Client: The site on this GPP34 family phosphoprotein from Rhodococcus rhodnii mixes greasy helix surfaces, charged side chains and an exposed strand edge. How does a 75-residue minibinder cover the grease while satisfying the polar groups?

The target sequence is: MAATPTLAEDLLLLLFDPRSGTIAGEGTLFYTLGGAILAELARSGKVTVEGRRVATADTTPPADPFLAEQWERIGARPRSVQTVIAEVGPRLRAPVLDRLVERGDIRLTAISRG

The starting binder is: MKEEYELNADDSDAEELLEERRESIRAFLKDAKESGKADEVKEIFEAMFDLIGKEDPEGESSAIKQLKAFLSELL

This is the structural model for those sequences.
Amino acid sequence: MAATPTLAEDLLLLLFDPRSGTIAGEGTLFYTLGGAILAELARSGKVTVEGRRVATADTTPPADPFLAEQWERIGARPRSVQTVIAEVGPRLRAPVLDRLVERGDIRLTAISRG
Amino acid sequence: MKEEYELNADDSDAEELLEERRESIRAFLKDAKESGKADEVKEIFEAMFDLIGKEDPEGESSAIKQLKAFLSELL
């Protein structure tokens, strides 16, 4: 059974410049990823958004462990959407890139590991 | 130490990959509309782009502008 890509994976891929290999908008990337995660959770009913605040709406976590981790960080107490985006987004760059590498859509080209 | 990534495709295959991702996003937004979640998704995207604009107040990269236009067209 093939896994369906997350919205975050799709949006991050659209930010690649196919000619240079660089990610466009690197300075704001985590806002894009945070928004993608919230949108995915809202579409599936796992969070609700009302009055520019977001909270978890379902006691059953998402089946995808990646989404479940972020869902748990959001919590049931309503919080500003922008605050949540800024909180969850920075944690998403590495795991979303890792998923894209695992899918074969991108590859790591620099190997400088201290 | 710097991590660099590139698309695992040549130029023509890269454009096909990106178009596949656009179709996947179209399907996502269609499903959100059919599920009655379009307003919530729209509010999230508006908050997201507001943050991006605050971080880069002089302008947005071409890719970010294209993404914003793409998502706005669908919602």

Consultant: Each variant is compared with the parent sequence, meaning the best design so far. All structures and effects here come from computation, with nothing measured at the bench.

Client: What is A14L+E55R likely to do to binding?

Consultant: Likely nothing, so the parent sequence stays. In the binder's first helix, L14 rests against target P18, but binder L18 loses that contact. In the second helix, R55 keeps target T28 and Y31 and adds F30, with no net benefit.

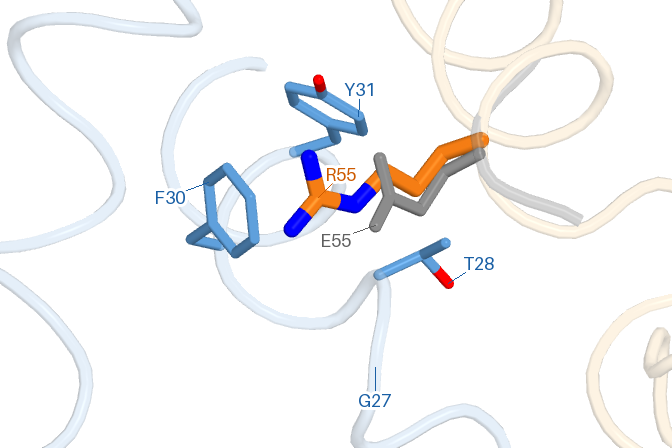
E55R beside target T28, F30 and Y31, with the old side chain gray, the new one orange and target residues blue. Only one of the repeated predictions is pictured each time, with dashes for its possible hydrogen bonds; the text counts only contacts that most of the models share.

Client: True or false: L51K+S61K+L67F weakens predicted binding.

Consultant: True, so it is dropped. L51, in the second helix, lies against target Y31, Q82 and I85; lysine loses I85, and its charge may suit that greasy patch poorly. Loop residue K61 finds no lasting partner, while F67, in the third helix, meets target L11.

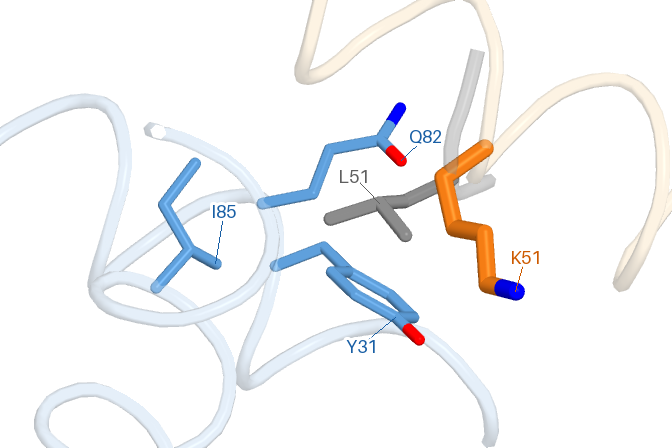
L51K with target Y31, Q82 and I85.

Client: Before I order M1N+R21I, does it hurt binding?

Consultant: No, it is predicted to help, and it becomes the parent sequence. In the first helix, R21 forms a salt bridge with target D10 but sits near the positive R103. Isoleucine gives up both, stays against target D10 and L13, and adds L14. Less repulsion and more nonpolar contact may explain the gain, though N1 also picks up target I111.

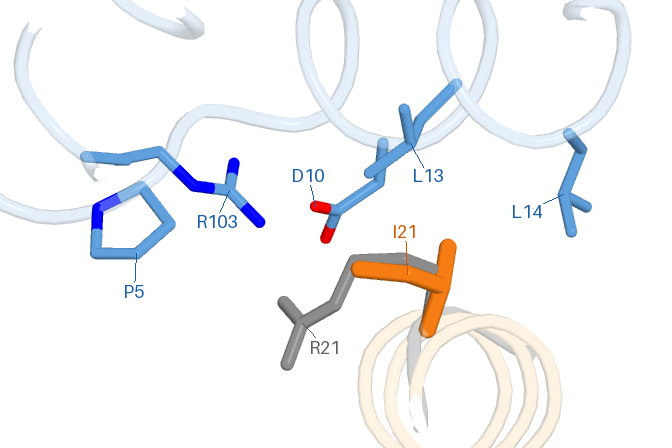
R21I with target D10, L13, L14 and R103.

Client: How is E3L+L67K likely to affect binding?

Consultant: It likely diminishes it, so we discard it. In the binder's strand, position 3 loses target L108, and its neighbors lose backbone hydrogen bonds to target A110 and S112. K67 hydrogen-bonds to target T32, but brings a charge beside L11 and L15. Either substitution could be responsible.

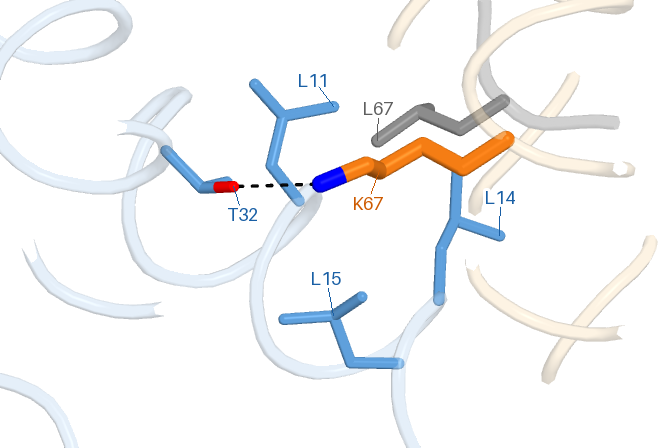
L67K with target L11, L14, L15 and T32.

Client: True or false: with N1F+L67F, the binder is expected to hold less well.

Consultant: True, and the parent sequence stands. F1 adds target R113, and F67 spreads from target L15 onto L11, L14 and T32, while binder I64 loses L15. The contacts, mostly gains, don't explain the decline.

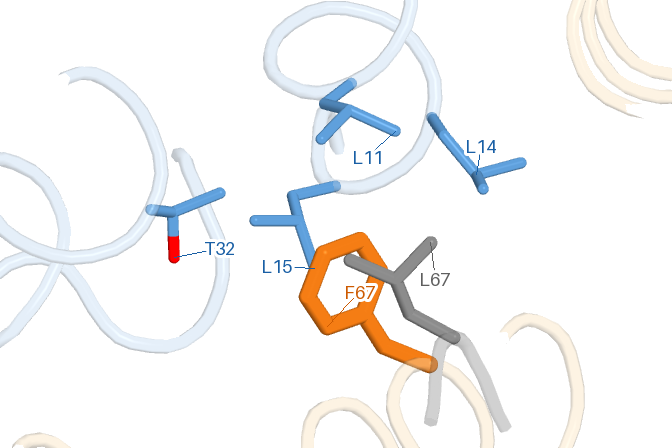
L67F with target L11, L14, L15 and T32.

Client: Would K2E+E43V+A47S cost me any binding?

Consultant: No, it is predicted to be essentially neutral, and isn't adopted. Position 2 bonds to target S112 through its backbone, which survives the charge reversal. In the second helix, V43 still touches target V49 and R52 despite losing a hydrogen bond, and S47 keeps alanine's contacts with target V81 and Q82.

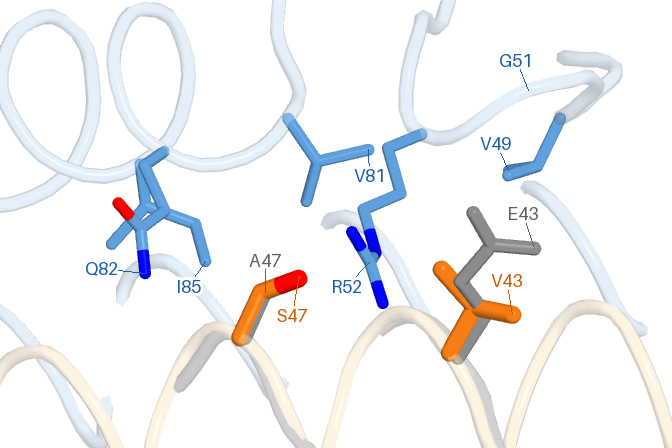
E43V+A47S with target V49, R52, V81 and Q82.

Client: What should I expect from I44W+E55L?

Consultant: Much weaker predicted binding, which rules it out. I44 fits among target G35, L38, A39 and V49. Tryptophan reaches target V54 and V81 but leaves G35, and binder E40 and E43 lose their hydrogen bonds to the target backbone. L55 keeps the old contacts, so I suspect the bulky ring displaces the second helix.

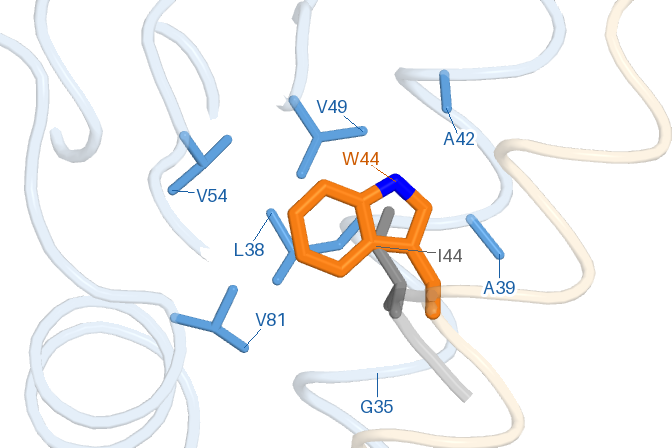
I44W with target G35, L38, A39, V49, V54 and V81.

Client: True or false: E4Q+D11R+K37A lowers predicted affinity.

Consultant: False; it is about level, so we keep the parent sequence. Q4 preserves the backbone pairing with target T109 and A110. R11, in the first helix, gains a salt bridge to target D105, while A37, in the second, largely lets go of target A42 and R43. These effects may be small or may cancel.

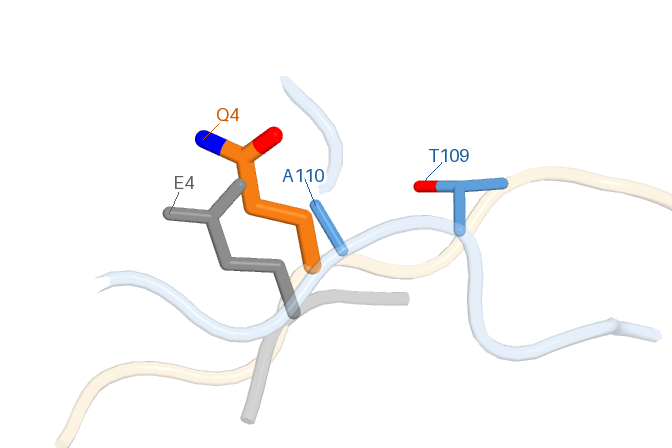
E4Q with target T109 and A110.

Client: Before L17F+L18F+I25V goes on the order sheet, does it harm binding?

Consultant: No, the prediction improves, making this the parent sequence. All are in the first helix. F17 keeps target L13 and D105, F18 shifts from target L14 to P18, and V25 retains target L7 and L11 while releasing D10 and L14. Larger rings and a trimmed neighbor may fit better together, but none can be credited alone.

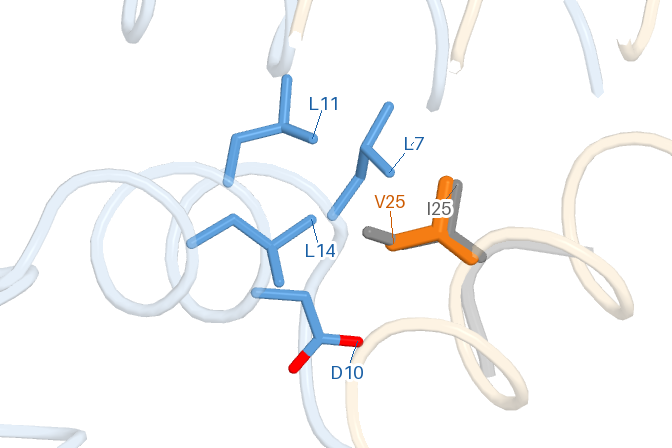
I25V with target L7, D10, L11 and L14.

Client: What is A47V+E55K likely to do?

Consultant: Likely nothing to binding, so it isn't kept. V47 adds target R52 to V81 and Q82, but loses the hydrogen bond to Q82. K55 lies against target T28 and Y31 as glutamate does, suggesting charge matters little there.

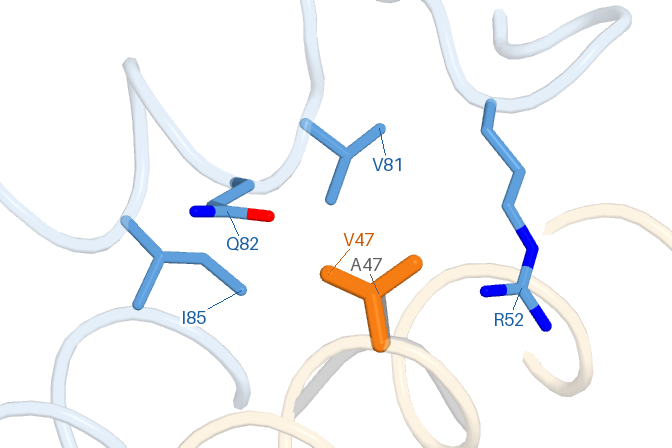
A47V with target R52, V81 and Q82.

Client: True or false: E3S+E4P+A63R is predicted to bind less well than the parent sequence.

Consultant: True, so we pass on it. S3 leaves target L108 for G21, and backbone bonds to target A110 and S112 disappear. Proline has no amide hydrogen and suits strands poorly, so disrupted pairing is plausible. R63, in the third helix, gains a salt bridge to target D17.

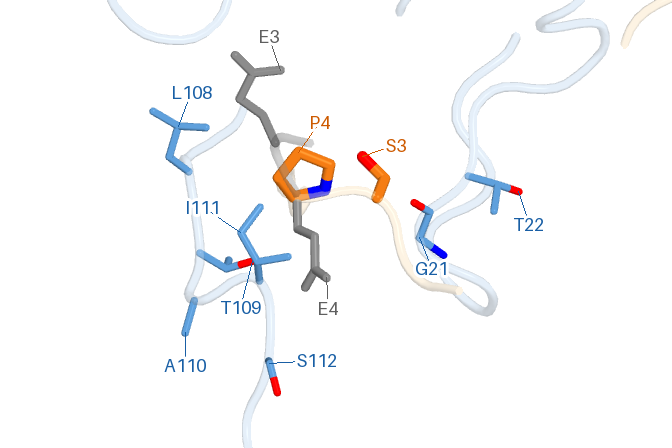
E3S+E4P with target G21, L108, T109, A110 and S112.

Client: If I order E4L+E6V+I21Y, does binding suffer?

Consultant: Yes, by prediction, and the parent sequence remains. V6 cannot make glutamate's salt bridge to target R107, and the strand again loses its bonds to target A110 and S112. Y21 keeps target L13 and L14 but loses D10, so either region could be to blame.

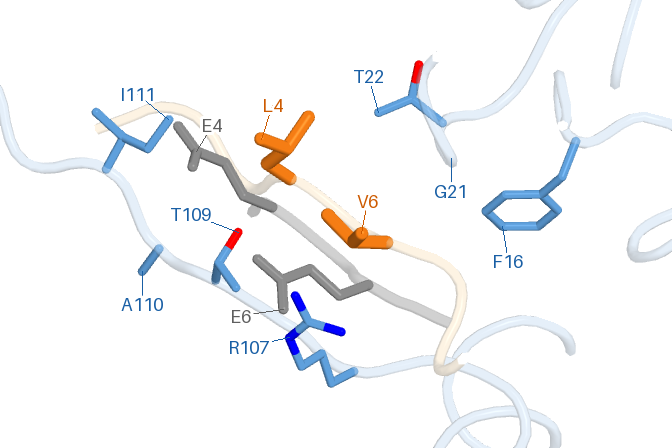
E4L+E6V with target R107, T109, A110 and I111.

Client: What is the likely effect of K37P+S61G+F70S?

Consultant: Binding likely weakens, so it is set aside. S70 loses phenylalanine's contact with target L14, probably uncovering greasy surface. P37 still touches target A42 and R43, though proline may strain its helix. G61 loses only glancing contacts.

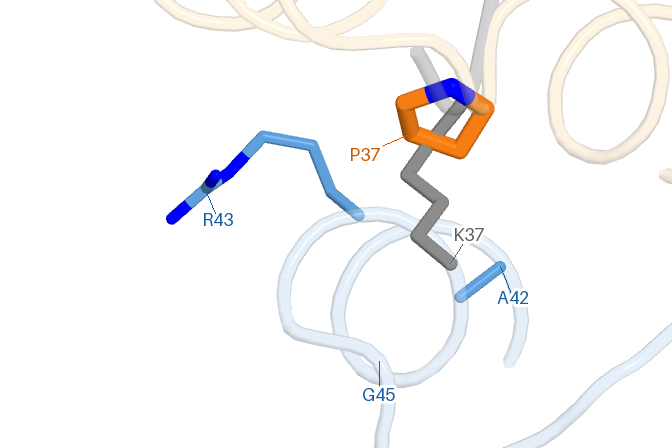
K37P with target A42 and R43.

Client: True or false: Y5K+E6L+L67A reduces expected binding.

Consultant: True, and it goes no further. Y5 nestles among target F16, L97, V101, I106 and L108. Lysine abandons that hydrophobic pocket, L6 partly fills it, and the pairing with target R107 passes to binder L7, suggesting the strand slips by a residue. The R107 salt bridge is gone, and A67 scarcely reaches target L15.

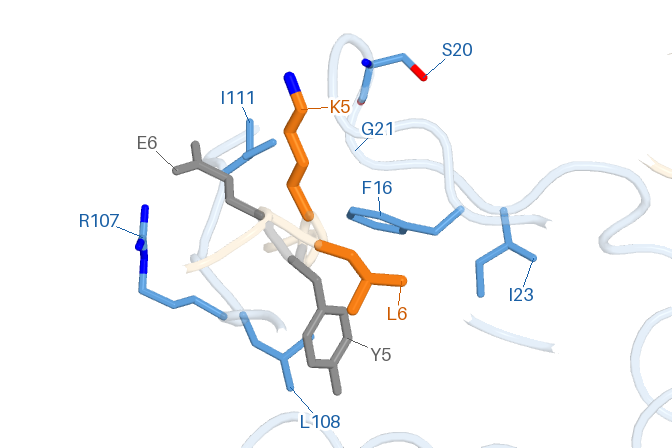
Y5K+E6L with target F16, S20, G21, R107 and L108.

Client: Before ordering L7D+S35F, should I expect it to hurt binding?

Consultant: Yes, predicted binding suffers, so we leave it. At the strand's end, D7 mostly loses leucine's contact with target P18, and binder N8 loses hydrogen bonds to target D105 and I106. F35, like serine, only grazes target R43, so aspartate is the likelier cause.

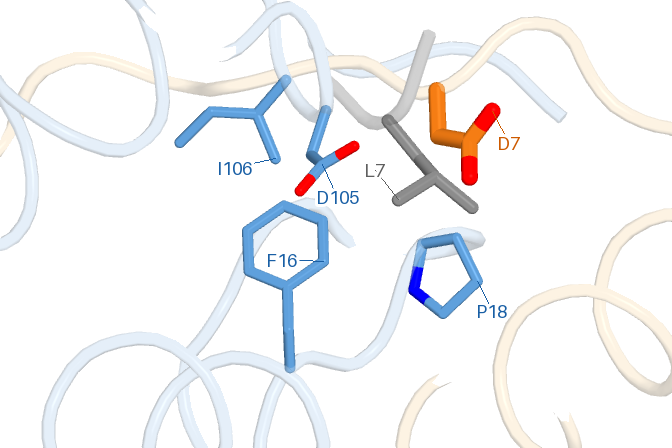
L7D with target P18, D105 and I106.

Client: What will A63R+I64V probably do to binding?

Consultant: Probably nothing, leaving the parent sequence in place. R63 again bridges to target D17 and touches L15, F16 and A24, while the shorter V64 withdraws from target L15 and G25. Gain and loss may offset each other.

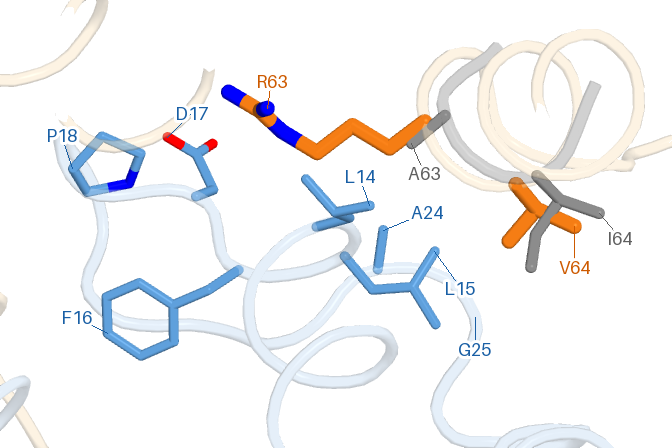
A63R+I64V with target L15, F16, D17, A24 and G25.

Client: Which design is best overall, and what does this target want?

Consultant: The best by prediction carries M1N+L17F+L18F+R21I+I25V: NKEEYELNADDSDAEEFFEEIRESVRAFLKDAKESGKADEVKEIFEAMFDLIGKEDPEGESSAIKQLKAFLSELL

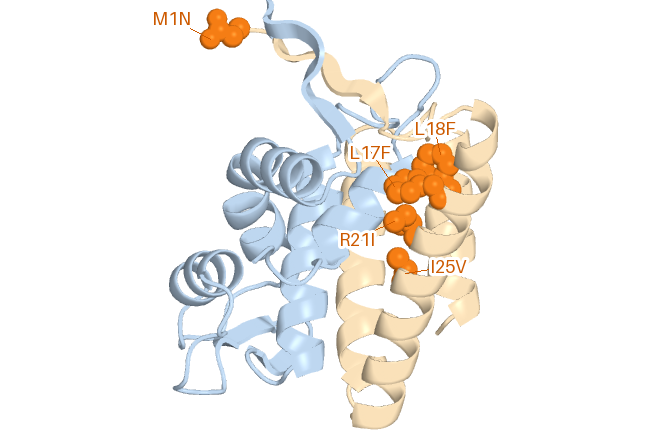
The final complex, with the target pale blue, the binder pale orange and side chains that differ from the start as orange spheres.

Consultant: The predictions favor a binder strand paired along target R107 to S112, with aromatic Y5 in the hydrophobic pocket, acidic E6 beside target R107, and nonpolar L7 next to hydrogen-bonding N8. In the first helix, they favor F17, F18, I21 and V25 over the target's leucine-rich surface and P18. Elsewhere, they favor keeping medium-sized aliphatic residues at binder positions 44, 51 and 67, and phenylalanine at 70.

Binder positions 2, 43, 47 and 55 appear tolerant, and added salt bridges bring no clear gain. Since substitutions come in groups, individual roles remain inferences, but the predictions argue against disturbing the strand pairing, placing charges on greasy patches, and above all crowding position 44.